A binder at this site has to cover a largely nonpolar surface, spread over helices, strands and loops, while satisfying exposed backbone groups and accommodating charges along the rim. The target was a transcriptional regulator from Salinicoccus, possibly just one domain of it, and the starting design was a 78-residue minibinder. All structures were predictions, and computation rather than experiment decided whether binding rose, fell or held steady.

Target: MTTAEKRRAEILKQLKNTGDSISGTKLAEQYDVSRQIIVRDISILKADGHPIVSTSRGYVHRPAERPGKPFKRTIACQHNFEHMAEELQIILDNGAMIDNVSIDHPVYGEMTGELMIATNEDLTMFLTRMHKEKSRMLANLTDNIHLHRISADTKKILDNAVRDLIEHGYIIQD

Starting binder: GDEEVEKLKRELMEVQKRYDPNFDKYAQAILQILMAGLMNKGRKGPAVTVNFPAEPKTPEEAEQQDQMKKFLEAVENN

Predicted complex (target, then binder):
């Protein structure tokens, strides 16, 4: 094994064992390499299929995907851009996860994007990026009808989330 | 890398806006789908799935589909 391959194996083992985030700066200091080399190491580990997530606090090993939620519901949503944050927050506050978004586009066909928004950190990151892109590209976005698959540990969580969304007028009930 | 993906995203949105009479109807959902691809690249399996219909009916639809294919390839390869 090369020095770089050995370092990457040790980084991976450390991330698996700690269960928490480790900063790129701390890894650079620990292995006496530049921060840029650590960034490259993490990129190589991700490309090899290791489930490493980059967060504001550092790198974390998070197994392949979040554990599957046993109950799933597909909902038809309509909201303008200003209400998107509230809709997604309602789902999370009930204890559900937002798995994806789907549309049936007349030219592209069926399009599905995997969101996997399960935590407030996930939502914050998503909304920040969406707001930046709206400001740059789609300044006058209007609302549309689209589908979300949401998931939860119980059917009751999904029922409560759907009820709250209906009360706010975000679900299309046809 | 990331610069190429962002460039292709902008070009995709311009093509879609120019040729799609319902652009505003789909714009938010398409942006969410694009963000899914940008935020979840490198996960196991593709972050964005597109089931294109049969052959495009017009040169304009072909350009739209081609630009989307370029974007998806860039996300997958980056």

The binder's second helix lay across the target's strands and an adjoining helix. A short binder strand paired with the target backbone at Glu110 and Thr112, and the first and third helices flanked the loop carrying target Tyr108. Each step was compared with the template, the best design up to that point. Below, residues numbered up to 78 are the binder's, and higher numbers are the target's.

## Step 1: D24H and Q65Y

Asp24, in the second helix, made a backbone hydrogen bond to target Thr142, and Gln65, in the third, bonded to the backbone of Val107. The pair of substitutions was expected to help and became the template. Both bonds survived, and Tyr65 also leaned against Val107, which Glu61 and Gln64 no longer reached. An aromatic ring covering that valine was a plausible source of the gain, although His24 may have contributed.

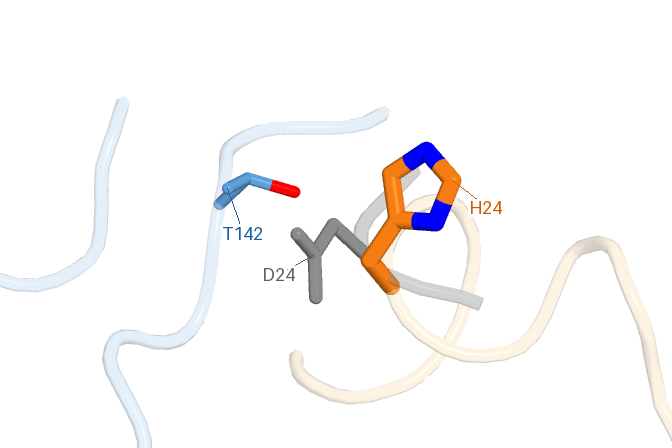
D24H beside target Thr142, with the old side chain gray, the new one orange and the target blue. Here and below, any dashes link polar atoms that lie close in one sampled model; the discussion ignores those that don't recur across predictions.

## Step 2: P53E

Pro53, just past the binder's strand, rested against target Val107, Tyr108 and Gly109. Glutamate here was expected to hurt and was dropped. Those contacts disappeared, Phe52 left Tyr108, and the new carboxylate sat near Asp104. Lost nonpolar contact and charge repulsion probably both counted against it.

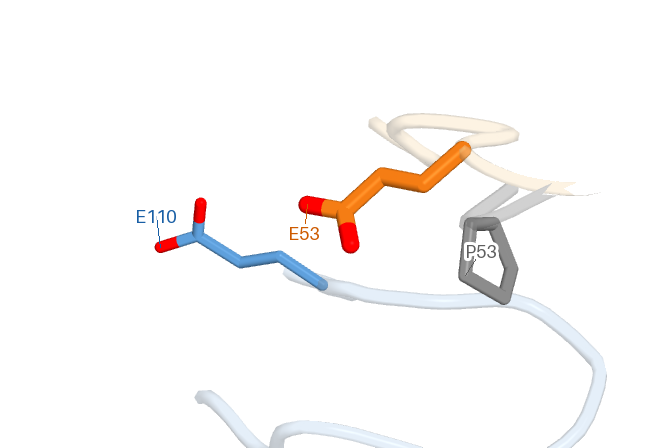
P53E with target Glu110, the old binder overlaid on the new pose.

## Step 3: Y26F and V48T

Tyr26, in the second helix, lay against target His105 and Pro106, while Val48, on the strand, only grazed Thr112. This combination was expected to hurt, so the template stood. Phe26 kept its partners and added Ile103, and Thr48 remained marginal. Further along the helix, Met35 lost Phe126 and Ala36 lost Leu115, but the contacts at the substituted positions offered no clear explanation.

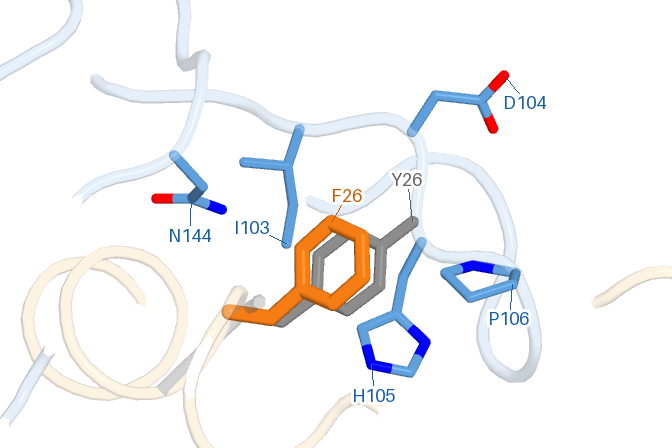
Y26F among target Ile103, Asp104, His105, Pro106 and Asn144.

## Step 4: D20S and N22F

In the loop after the first helix, Asp20 hydrogen-bonded to target His105, and Asn22 had no consistent partner. Predicted binding was essentially unchanged, and neither substitution was kept. Ser20 gave up the bond, while Phe22 reached Pro106. The loss and gain may have cancelled, or both may have mattered little.

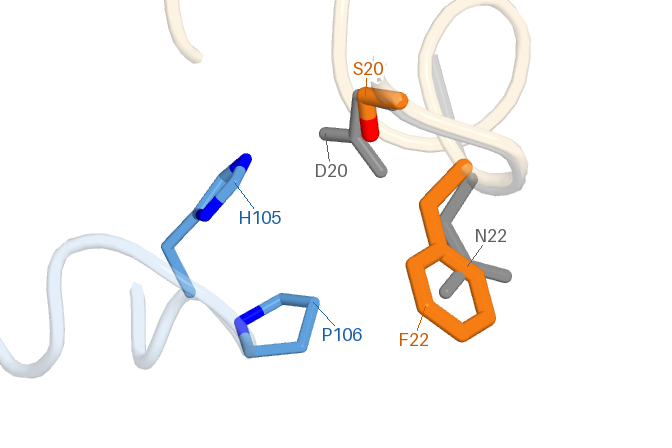
D20S and N22F near target His105 and Pro106.

## Step 5: M35R and F52V

Met35, in the second helix, contacted target Phe126, Arg129 and Met130, and Phe52, following the strand, met Tyr108. Replacing both was expected to hurt badly, and the variant was discarded. Arg35 formed a salt bridge with Glu133 but also brought its charge close to Arg129, while the smaller Val52 scarcely reached Tyr108. Either the repulsion or the lost aromatic contact could have outweighed the salt bridge.

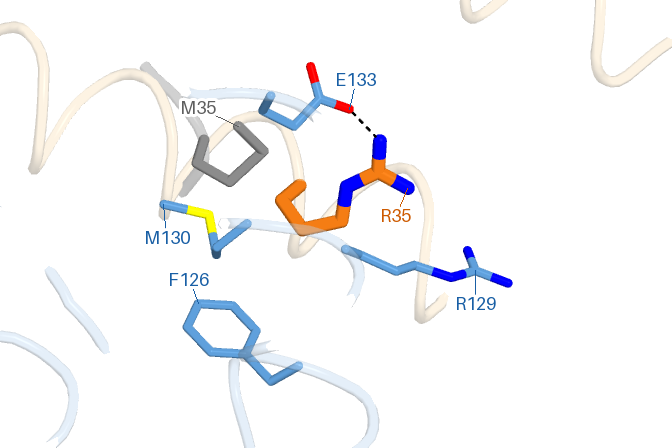
M35R against target Phe126, Arg129, Met130 and Glu133.

## Step 6: I33M

Ile33, midway along the second helix, sat on the target's strands at Val101, Ile103, Met111, Thr112 and Gly113. Methionine was expected to hurt severely and was not retained. It picked up Ser102 but lost Ile103 and Gly113. Since both side chains are nonpolar, shape was the likely issue, with branched isoleucine fitting a surface that a longer, flexible chain covered poorly.

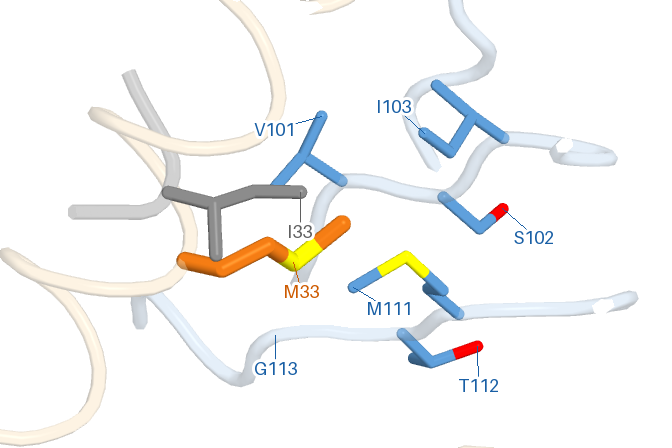
I33M over target Val101, Ser102, Ile103, Met111, Thr112 and Gly113.

## Step 7: D20L and M68H

Loop residue Asp20 still bonded to target His105, and Met68, in the third helix, nestled against Tyr108 and Met111. Together the substitutions were expected to hurt greatly and were set aside. The complex could not be modelled reliably, leaving no new contacts to interpret. Step 4 had tolerated losing Asp20, which cast suspicion on a polar histidine in this greasy patch, but Leu20 could not be cleared.

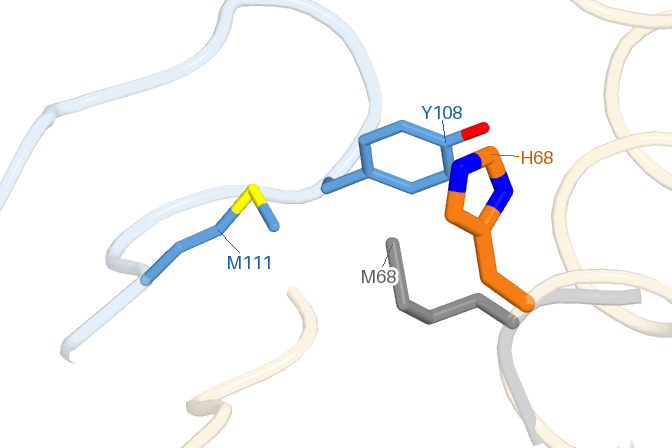
M68H with target Tyr108 and Met111, the variant overlaid on the earlier design's pose.

## Step 8: M35L

This time Met35, which touched target Phe126, Arg129 and Met130, was replaced alone. Leucine was expected to make little difference, and methionine stayed. Leu35 held Arg129 and Met130 but fell short of Phe126, suggesting some latitude for uncharged, nonpolar side chains here.

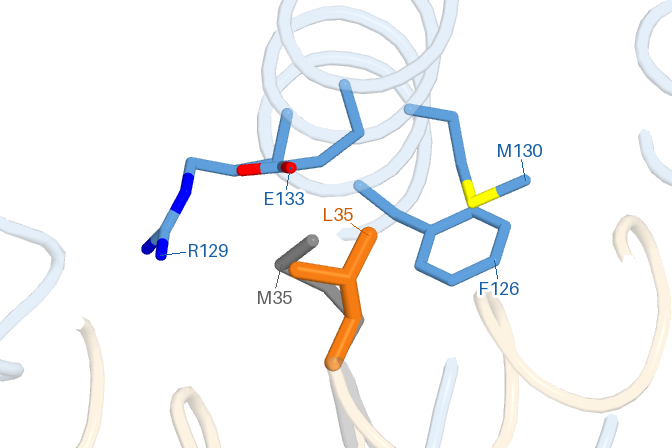
M35L near target Phe126, Arg129, Met130 and Glu133, the old binder overlaid on the new pose.

## Step 9: A36R

Ala36, in the second helix, lay close against target Gly113, Glu114 and Leu115. Arginine was expected to hurt a great deal and was rejected. It hydrogen-bonded to the backbone of Glu114 and Leu115, but the Gly113 contact went, as did the bond from Asn40 to Leu115. A methyl group probably allowed a close approach that the long side chain disturbed.

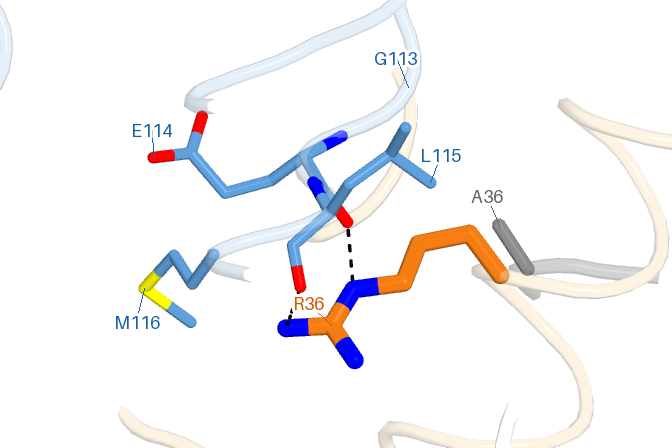
A36R at target Gly113, Glu114, Leu115 and Met116, the old binder overlaid on the new pose.

## Step 10: Q64M

Gln64, in the third helix, touched target Tyr108. Methionine was expected to help, and it entered the template. Met64 contacted Val107 as well as Tyr108, and Glu61 regained Val107. A flexible nonpolar chain plausibly gave fuller coverage of these hydrophobic loop residues.

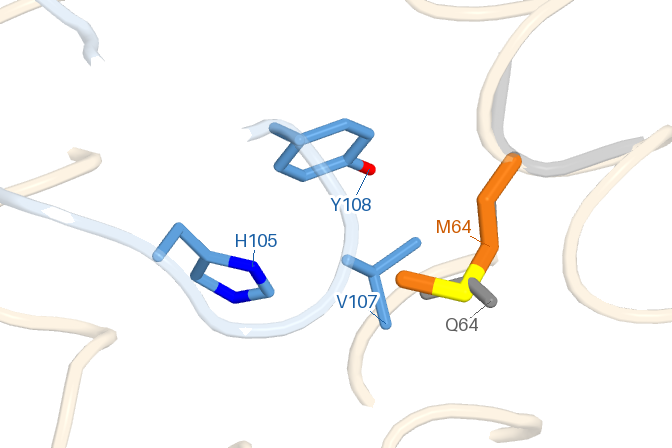
Q64M beside target His105, Val107 and Tyr108, the old binder overlaid on the new pose.

## Step 11: K17S and A36R

Lys17, in the first helix, brushed target Met137, and Ala36 still faced Gly113, Glu114 and Leu115. The pair was expected to hurt heavily and went no further. Ser17 found no lasting partner. Arg36 bonded to the Leu115 backbone, but Asn40 lost its bonds to Glu114 and Leu115, and Arg43 left Glu114. Given step 9, arginine was the likely cause.

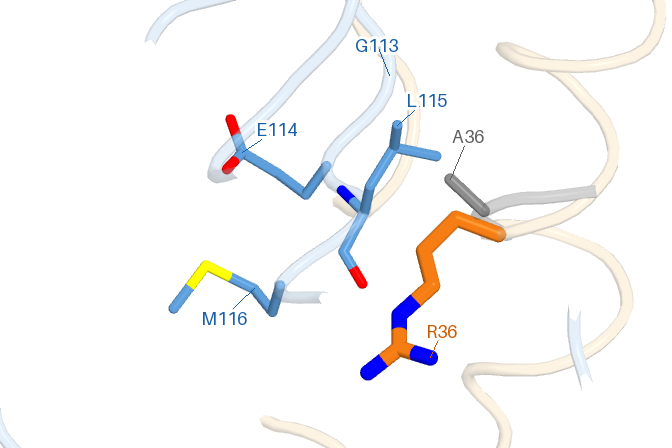
A36R alongside target Gly113, Glu114, Leu115 and Met116.

## Step 12: Q28E

Gln28, early in the second helix, lay against target Phe81 and hydrogen-bonded to its backbone. Glutamate was expected neither to help nor to hurt, so the template was unchanged. Glu28 preserved both interactions, presumably because it has nearly the same shape and can also accept a hydrogen bond.

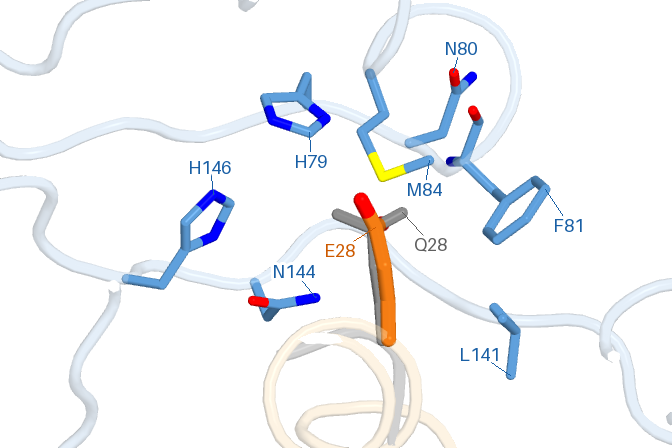
Q28E among target His79, Asn80, Phe81, Met84, Leu141, Asn144 and His146.

## Step 13: Q16T and Q32M

Gln16, in the first helix, touched and hydrogen-bonded to target Tyr108. Gln32, in the second, reached in among Met84, Val101, Phe126 and Met130. These substitutions were expected to help, and both were carried forward. Each new residue kept its predecessor's partners, and Gln28 gained a bond to His79. Methionine probably suited the hydrophobic pocket better than an amide, which is costly to strip of water, though its effect was not separated from that of Thr16.

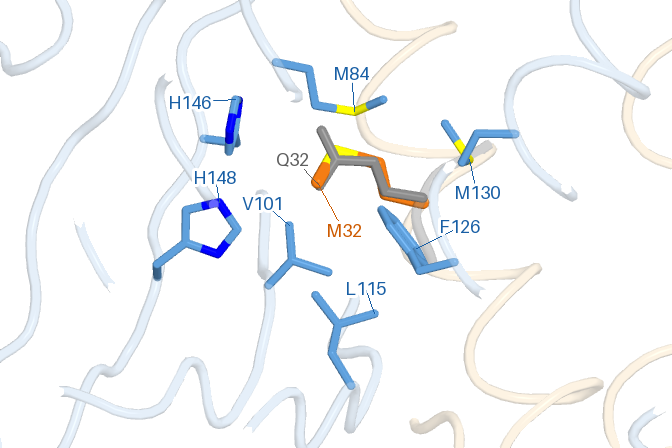
Q32M surrounded by target Met84, Val101, Leu115, Phe126, Met130, His146 and His148.

## Step 14: L12I and M64Q

Leu12, in the first helix, made only glancing contact with target Tyr108, while Met64 covered Val107 and Tyr108. Predicted binding held about level, and the template was kept. Ile12 stayed peripheral, and Gln64 lost Val107 but hydrogen-bonded to Tyr108. That bond, or Ile12, may have compensated, so methionine's advantage in step 10 seemed to depend on context.

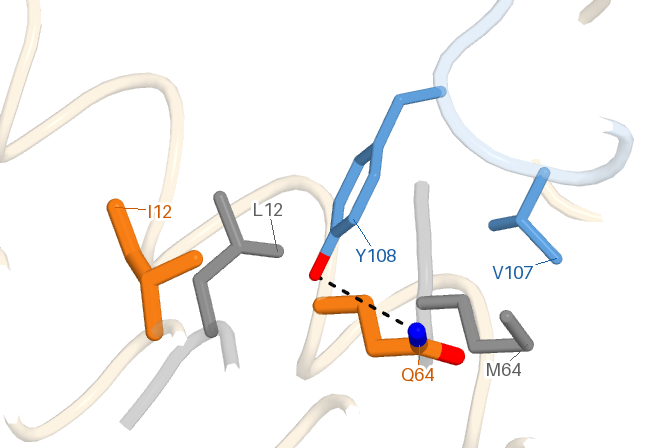
M64Q and L12I near target Val107 and Tyr108.

## Step 15: Y26L and Q28H

In the second helix, Tyr26 now contacted target Ile103, His105 and Pro106, and Gln28 bonded to His79 and the Phe81 backbone. Changing both was expected to hurt, and neither was adopted. Leu26 traded Ile103 for Asn144, while His28 touched His79, Phe81, Met84 and Asp143 without keeping either bond. The lost bonds may explain the decline, although both variants lacking Tyr26 fared worse, so its hydroxyl may also have mattered.

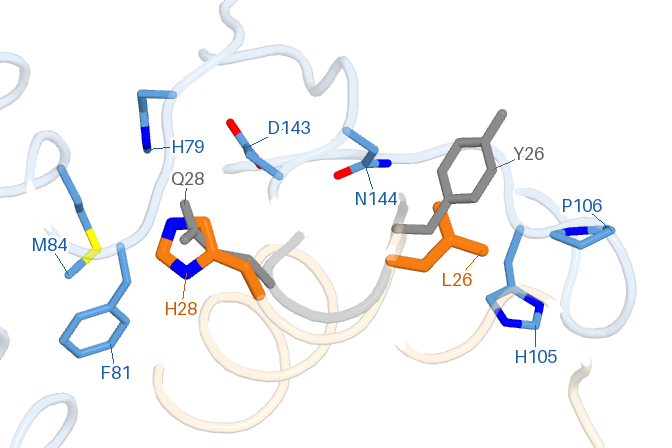
Q28H and Y26L with target His79, Phe81, Met84, His105, Pro106, Asp143 and Asn144.

## The resulting design

The best design was the template from step 13, carrying Q16T, D24H, Q32M, Q64M and Q65Y. Its interface was modelled with confidence, and it was predicted to bind far better than the starting design.

Final binder: GDEEVEKLKRELMEVTKRYDPNFHKYAQAILMILMAGLMNKGRKGPAVTVNFPAEPKTPEEAEMYDQMKKFLEAVENN

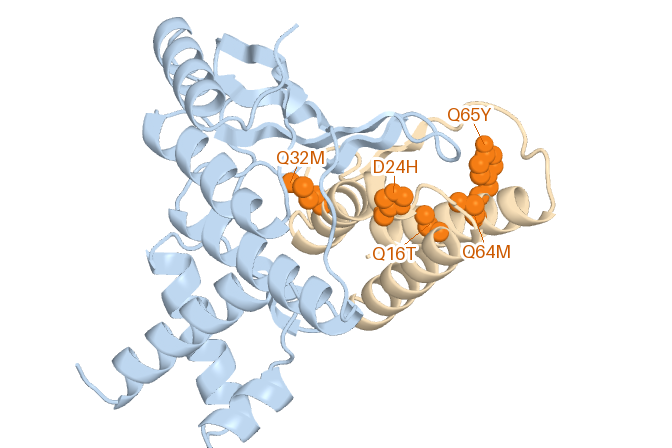
The final complex, with the target pale blue, the binder pale orange and side chains that differ from the start as orange spheres.

## What the target wants

The predictions favored a closely fitted, largely nonpolar second helix: methionine at 32 in the pocket by target Phe126, branched isoleucine at 33 over the strands, small alanine at 36 against Gly113, and methionine or leucine at 35. At the margin, they favored keeping Tyr26 and a hydrogen-bond acceptor, glutamine or glutamate, at 28. Backbone pairing through binder residues 47, 49 and 51 persisted in the final model.

Around target Val107 and Tyr108, the preferred design offered nonpolar cover from Phe52, Pro53, Met64, Tyr65 and Met68. Only positions 53 and 64 were tested alone, and 64 could also accommodate glutamine.

The predictions argued against methionine at 33, arginine at 36 and glutamate at 53. Arg35, Val52, Leu20 and His68 were suspect too, though each appeared only in a pair. New salt bridges or hydrogen bonds did not rescue predicted binding where close nonpolar fit was lost.